Q: A tyrosine sits on a helix of the target, beside an isoleucine and a methionine, with strands and loops nearby. The protein is a bacterial putative restriction endonuclease domain-containing protein, or possibly one domain of it.

Target sequence: MLPDKKFISYEEFENIDIGNENLEFINGSVYMQAAPSVAHQTIVTNLSTEFGIYFRGKECRHFVSPFDVIFKNKDHKNKVQPDLTVICDRSGLNENNYIGIPTLVVEVLSPSTTSKDYIEKMNLYMQFGVKEYWIISPKSKTVEIFALSENGTYSEPIIYSKDDIVISEIFKDFSVRLQTLFI

The starting 91-residue minibinder: MIEEEKERLEERFRELRKRFWKIYFYMMENYKKLKDKGWFKKFDKLFKLAGELLELNQQDLGDREALEKFKKLLEEFEELIEEFEEILKKR

Modelled complex:
Amino acid sequence: MLPDKKFISYEEFENIDIGNENLEFINGSVYMQAAPSVAHQTIVTNLSTEFGIYFRGKECRHFVSPFDVIFKNKDHKNKVQPDLTVICDRSGLNENNYIGIPTLVVEVLSPSTTSKDYIEKMNLYMQFGVKEYWIISPKSKTVEIFALSENGTYSEPIIYSKDDIVISEIFKDFSVRLQTLFI
Amino acid sequence: MIEEEKERLEERFRELRKRFWKIYFYMMENYKKLKDKGWFKKFDKLFKLAGELLELNQQDLGDREALEKFKKLLEEFEELIEEFEEILKKR
């Protein structure tokens, strides 16, 4: 049995978040990021290389974790550290974080990722308008891509496996051979 | 062998996961209508199964006991998905 979660304000979270850089704050709950495995690092490194090549000379940039992304509206703030973040509207970039809505976010699953965490992050990104969200599973060697529809919601993801070529929905000329992400 | 069976079950889970997401977003778009008909209780069960399968799939399925548990839950997951897909056909 898991203990009951405590819900706190963002202000209370800030008092806990004393520069550790490993904490996330999602819908009132604090999460600590697990140390990444070699498999996790391999995927992030390979994908970062492909995005780096793709964005060369372009307006968008990408960042890899740890990198604080702060989602806020009139009443709520959330802080996440996506494994990879693509930003095309640079107006929210500050010295130490990004306050705004990334264009594309990638999360790589870990053995400790619960189904609640998985769904909660998907809903958060959809709610704030992240246009494209990738979930990468090292164990099953798959990529799932959720993309926002015109009515502001995600729909069923495109699931890539085996020998597929992964293609971004937003960046339609960006592709990567799925198998190369895991080597 | 265990490795071949594991691969087949993981592929089946990928296919069922695609179908699950179709149901998930349909439920979210139509929740008021479906809430009144009591479908949320069945959806909670489907959602819980999806989570259990995901968590098992993130672990090593090389042990016979874990593989049999995964197979059993996957069969239950498929049955419940089929039940929901019949709802999607009724308009």
């Amino acid at each position: 049995m898991l203990p009951d979660k405590k819900f706190i304000s963002y202000e209370e979270f800030e008092n806990i978040d004393i520069g550790n850089e490993n904490l996330e704050f999602i819908n009132g709950s604090v999460y600590m990021q697990a140390a990444p495995s070699v498999a996790h690092q391999t995927i992030v490194t390979n994908l970062s290389t492909e995005f780096g090549i793709y964005f060369r000379g372009k307006e968008c940039r990408h960042f890899v974790s740890p990198f604080d992304v702060i989602f806020k509206n009139k009443d709520h703030k959330n802080k996440v550290q996506p494994d990879l973040t693509v930003i095309c509207d640079r107006s929210g970039l500050n010295e130490n974080n990004y306050i705004g809505i990334p264009t594309l976010v990638v999360e790589v699953l870990s053995p400790s990722t619960t189904s609640k965490d998985y769904i909660e992050k998907m809903n958060l990104y959809m709610q704030f308008g992240v246009k494209e969200y990738w979930i990468i599973s090292p164990k099953s060697k798959t990529v799932e891509i959720f993309a926002l529809s015109e009515n502001g919601t995600y729909s069923e993801p495109i699931i890539y496996s085996k020998d597929d070529i992964v293609i971004s929905e937003i960046f339609k000329d960006f592709s990567v051979r799925l198998q190369t992400l895991f080597i | 062998m265990i490795e071949e069976e594991k691969e087949r079950l993981e592929e089946r889970f990928r296919e069922l996961r695609k179908r699950f997401w179709k149901i998930y977003f349909y439920m979210m778009e139509n929740y008021k209508k479906l809430k009144d008909k009591g479908w949320f209780k069945k959806f909670d069960k489907l959602f819980k199964l999806a989570g259990e399968l995901l968590e098992l799939n993130q672990q090593d399925l090389g042990d016979r006991e874990a593989l049999e548990k995964f197979k059993k839950l996957l069969e239950e997951f498929e049955e419940l998905i089929e039940e929901f897909e019949e709802i999607l056909k009724k308009r």

How are its variants judged?

A: Every structure and outcome here is computed, with a model's rating of the interface standing in for experiment. Each variant is compared with the parent sequence, the best design so far.

Q: The binder's Phe25, on its first helix, packs against the target's Met122, Phe146, Tyr154, Ser155 and Glu156. What does Phe25Tyr do?

A: It is predicted to destabilize the complex severely, and no reliable pose emerges. The added hydroxyl may lack room or a hydrogen-bond partner in this partly hydrophobic pocket.

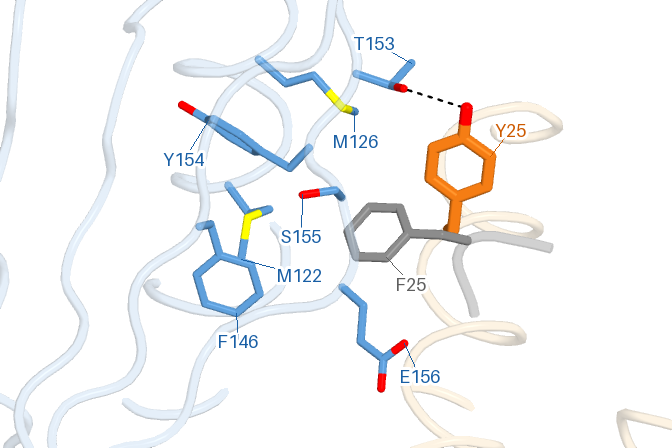
Phe25Tyr near the target's Met122, Phe146 and Tyr154, with the old side chain gray, the new one orange and target residues blue. These views use one predicted model apiece and draw its polar contacts as dashes; the text goes by what most predictions agree on, which may be fewer bonds.

Q: On the same helix, Glu11 forms a salt bridge with the target's Lys162. What about Glu11Lys?

A: The score is essentially unchanged, and the parent sequence stays. Lys11 finds no lasting partner, and the binder's Arg14 leaves the target's Ser161 and Lys162. Relief of the repulsion between Arg14 and Lys162 may offset the lost bridge.

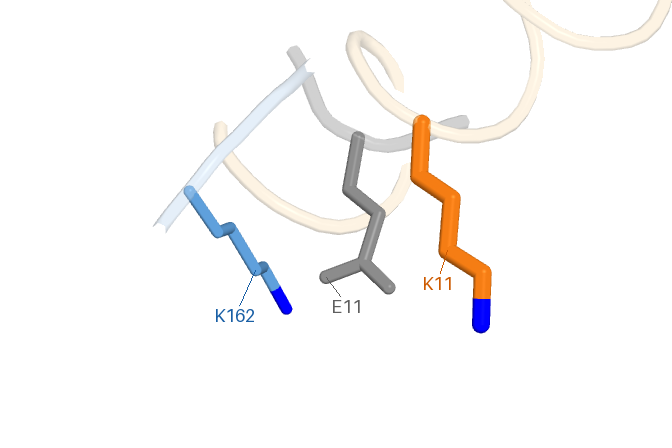
Glu11Lys beside the target's Lys162.

Q: On the second helix, Gln58 touches the target's Leu109 and hydrogen-bonds to Ser137. Binder Asn57 grazes Lys139 and Ser140, and Asp60, in a loop, grazes Lys139. How does Asn57His + Gln58Tyr + Asp60Glu fare?

A: It is far inferior by the score and has no dependable pose. A bulky ring at 58 could disrupt the bond to Ser137, but no mutation can be singled out.

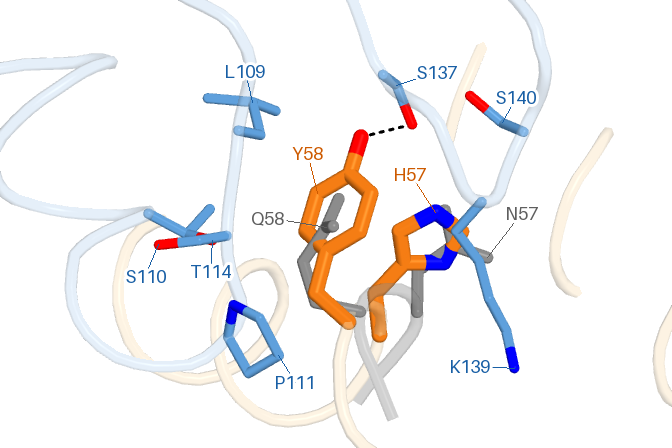
Gln58Tyr and Asn57His near the target's Leu109, Ser137, Lys139 and Ser140.

Q: Binder Arg17 pairs with the target's Glu144, Lys18 rests on Ile159, and Glu29 has no regular partner. What follows from Arg17Gln + Lys18Gln + Glu29Met?

A: The set is predicted to diminish binding, and the pose becomes uncertain. Removing positive charges near the target's Glu144 and Glu156 might contribute, though the effects cannot be separated.

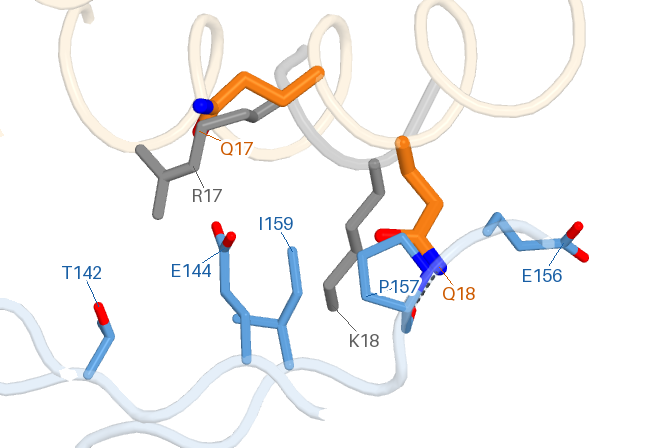
Lys18Gln and Arg17Gln near the target's Glu144, Glu156 and Ile159.

Q: Trp21, on the first helix, lies against the target's Tyr118, Ile119, Met122, Phe146, Glu156 and Pro157. And Trp21Ala?

A: This variant is inferior by the score, without a trustworthy pose. A methyl group presumably leaves empty most of the hydrophobic space that the indole fills.

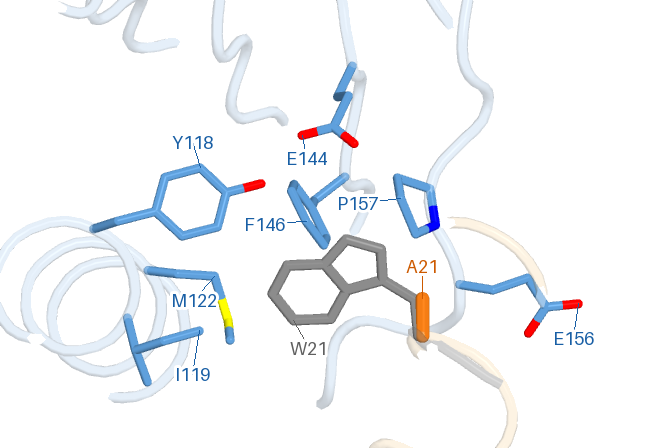
Trp21Ala, laid onto the earlier design's pose, among the target's Tyr118, Ile119, Met122 and Phe146.

Q: Back at Glu11, the partner of the target's Lys162, what does Glu11Asp do?

A: It is predicted to stabilize the complex and enters the parent sequence. The salt bridge persists, so the contacts do not explain the gain.

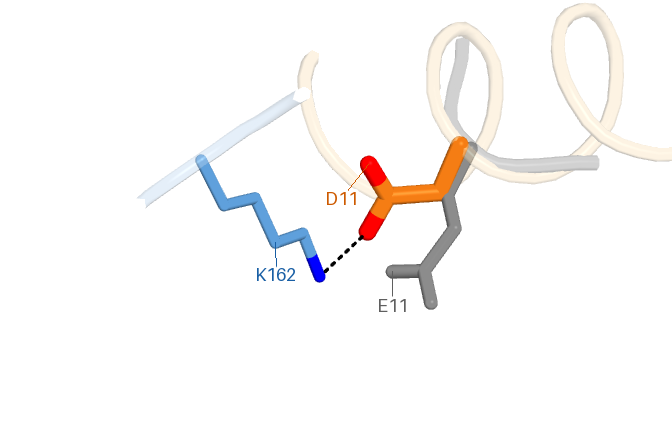
Glu11Asp beside the target's Lys162.

Q: Glu55, on the second helix, touches the target's Thr114 and hydrogen-bonds to the backbone of Ser115. What happens with Glu55Ala?

A: The mutation is predicted to boost binding and is carried forward. Ala55 only brushes Thr113, but binder Glu10 gains a hydrogen bond to Ser140, and Arg17 one to Thr142. A small, helix-favoring residue may let the binder settle differently.

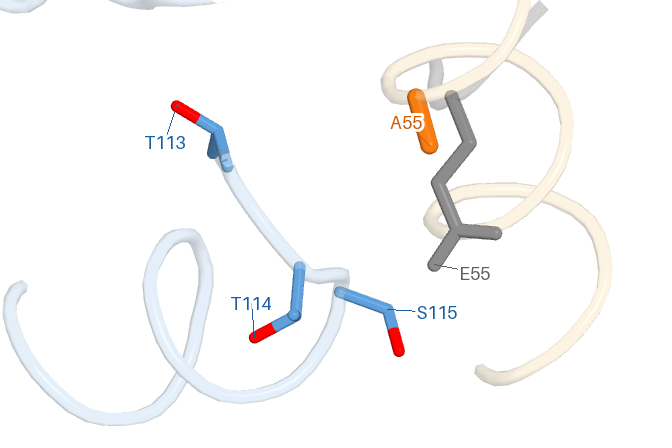
Glu55Ala near the target's Thr113, Thr114 and Ser115.

Q: Trp21 now hydrogen-bonds to the target's Glu144 while packing on Tyr118, Ile119, Met122, Phe146 and Pro157. How does Trp21His compare?

A: It is far inferior by the score, and the binder cannot be placed with confidence. Histidine is probably too small and polar for this surface.

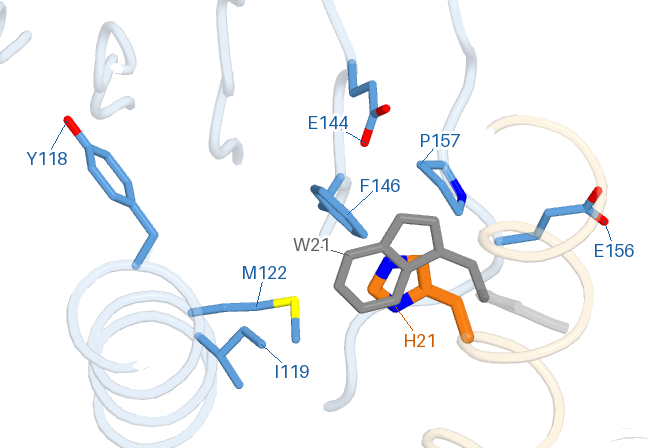
Trp21His among the target's Tyr118, Met122, Glu144 and Phe146.

Q: Binder Glu10 bonds to the target's Ser140. On the second helix, Phe47 touches Ile119, and Leu54 touches Leu109 and Tyr118. What about Glu10Tyr + Phe47Val + Leu54Val?

A: Together they are predicted to boost binding greatly, and all join the parent sequence. Tyr10 skims Lys139, Val47 keeps Ile119, and Val54 keeps Tyr118. Elsewhere, binder Arg14 gains packing on Thr142, Phe20 on Ile119, and Ala55 on Thr114. Smaller side chains may allow a closer fit, but the credit belongs to the set.

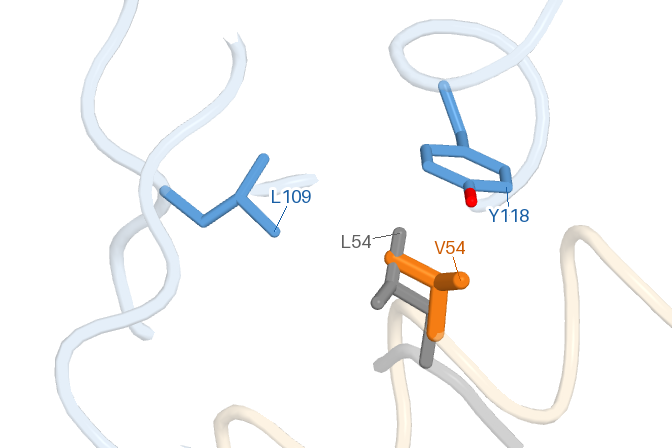
Leu54Val beside the target's Leu109 and Tyr118.

Q: In this parent sequence, Trp21 keeps its packing partners and hydrogen-bonds to the target's Tyr118. What does Trp21His do here?

A: It is predicted to destabilize the complex greatly. His21 retains the hydrogen bond and touches Tyr118, Phe146 and Pro157, but loses Ile119 and Met122. Binder Lys22 and Phe25 also lose Glu156. This suggests that the indole's breadth matters more than its hydrogen bond.

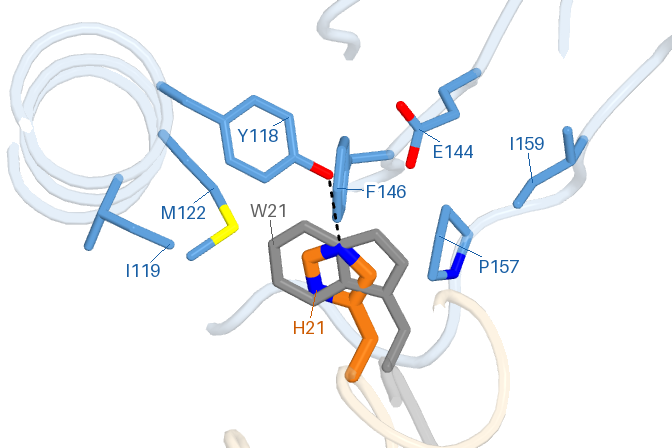
Trp21His with the target's Tyr118, Ile119, Met122 and Phe146.

Q: Tyr24, a helical turn further on, covers the target's Ile119 and Met122 and hydrogen-bonds to Asn123. And Tyr24Lys?

A: Predicted binding diminishes sharply. Lys24 still reaches Met122 and Asn123 but not Ile119, while binder Ala55 loses Thr114 and Gln59 loses its bond to Pro111. A flexible, charged chain is likely a poor substitute for a flat ring over hydrophobic residues.

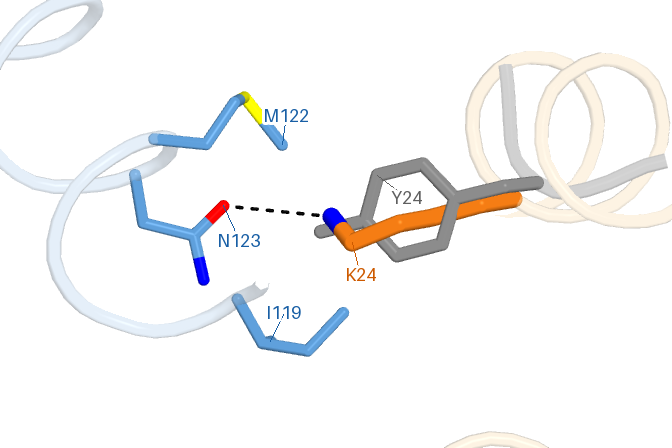
Tyr24Lys near the target's Ile119, Met122 and Asn123.

Q: Arg17 forms a salt bridge with the target's Glu144. What comes of Arg17Leu?

A: The variant is about level by the score and is not adopted. Leu17 packs on Tyr118 instead, so hydrophobic contact seems to compensate for the lost charge pair.

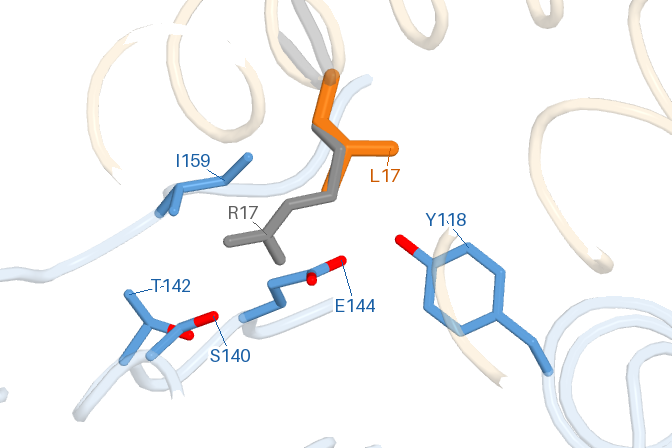
Arg17Leu near the target's Tyr118 and Glu144.

Q: Trp21 sits against the target's Tyr118 and its neighbors, Ala55 touches Thr114, and Gln58 touches Leu109 and Ser110. How about Trp21His + Ala55Tyr + Gln58Val?

A: The combination is far inferior by the score. The binder shifts: His21 moves to Asn123 and Met126, Val58 meets Tyr118, and Tyr55 scarcely reaches Thr114. Trp21His alone is very costly and could account for this, leaving the other mutations' effects unclear.

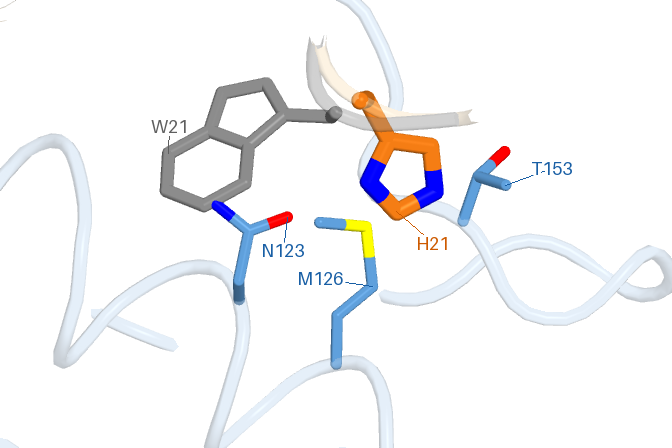
Trp21His near the target's Asn123 and Met126, with the old binder laid onto the new pose.

Q: Gln59, in a binder loop, hydrogen-bonds to the backbone of the target's Pro111. What does Gln59Leu do?

A: Predicted binding hardly moves, so Gln59 stays. Leu59 rests against Pro111, apparently trading a polar contact for a comparable nonpolar one.

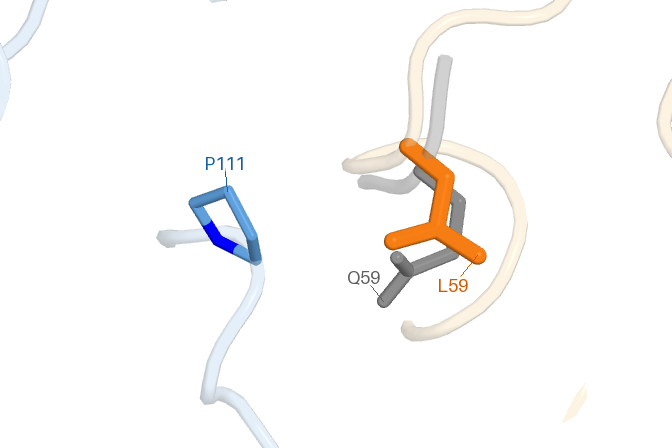
Gln59Leu beside the target's Pro111.

Q: Binder Arg14 touches the target's Thr142, Ile159 and Ser161, bonds to Ser161, and lies near the like-charged Lys162. Arg17 pairs with Glu144, and Asn57 bonds to Ser140. What about Arg14Ile + Arg17Leu + Asn57Glu?

A: This variant is superior by the score and becomes the parent sequence. Ile14 packs on Thr142, Leu17 on Tyr118, and Glu57 hydrogen-bonds to Ser137 and Ser140. Binder Tyr10 also settles on Lys139 and Ser140, and Val54 reaches Leu109. Since Arg17Leu alone is neutral, the gain plausibly involves reduced repulsion at 14, the added bond at 57, or the combination.

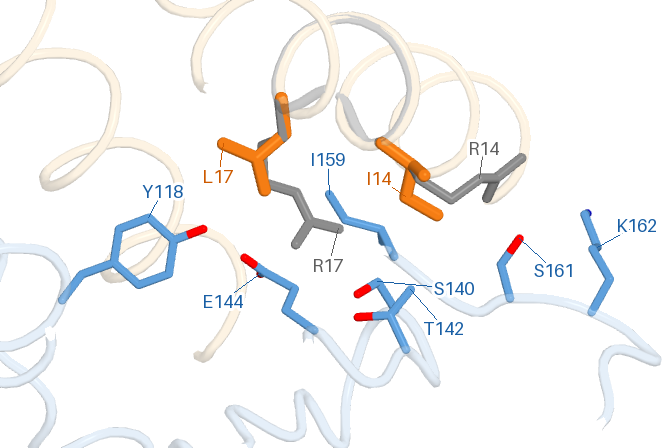
Arg14Ile and Arg17Leu near the target's Tyr118, Thr142, Glu144 and Lys162.

Q: Which design is best overall?

A: That one, far superior to the start by the score, with a confidently predicted interface. It carries Glu10Tyr + Glu11Asp + Arg14Ile + Arg17Leu + Phe47Val + Leu54Val + Glu55Ala + Asn57Glu.

Final sequence: MIEEEKERLYDRFIELLKRFWKIYFYMMENYKKLKDKGWFKKFDKLVKLAGELVALEQQDLGDREALEKFKKLLEEFEELIEEFEEILKKR

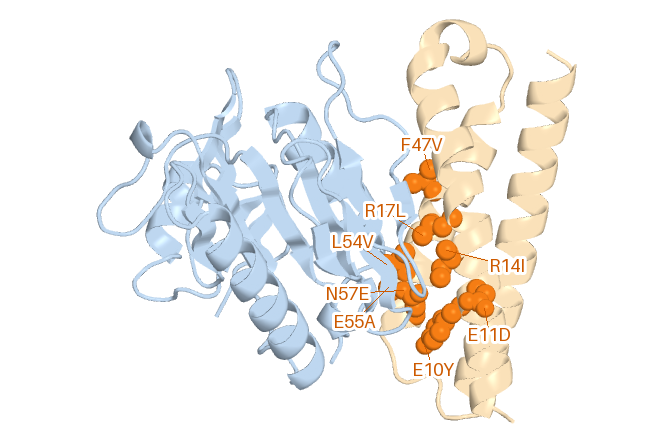
The final complex, with the target pale blue, the binder pale orange and side chains that differ from the start as orange spheres.

Q: What does this target want from a binder?

A: The predictions favor an aromatic core on the first helix: Trp21 across the target's Tyr118, Ile119, Met122 and Phe146, Tyr24 over Ile119 and Met122, and Phe25 against Met122, Phe146 and Tyr154.

Around that core, they favor aspartate at binder position 11, facing Lys162, and alanine at 55. Valines at 47 and 54, Tyr10, Ile14 and a hydrogen-bonding Glu57 are favored too, though only as parts of sets. Positions 17 and 59 tolerate either their original polar residue or leucine. Gln58, bonded to the target's Ser137, is replaced only within losing sets, so keeping it is the cautious choice.

Above all, the predictions argue against a smaller residue at 21, a lysine in place of the ring at 24, or an added hydroxyl at 25.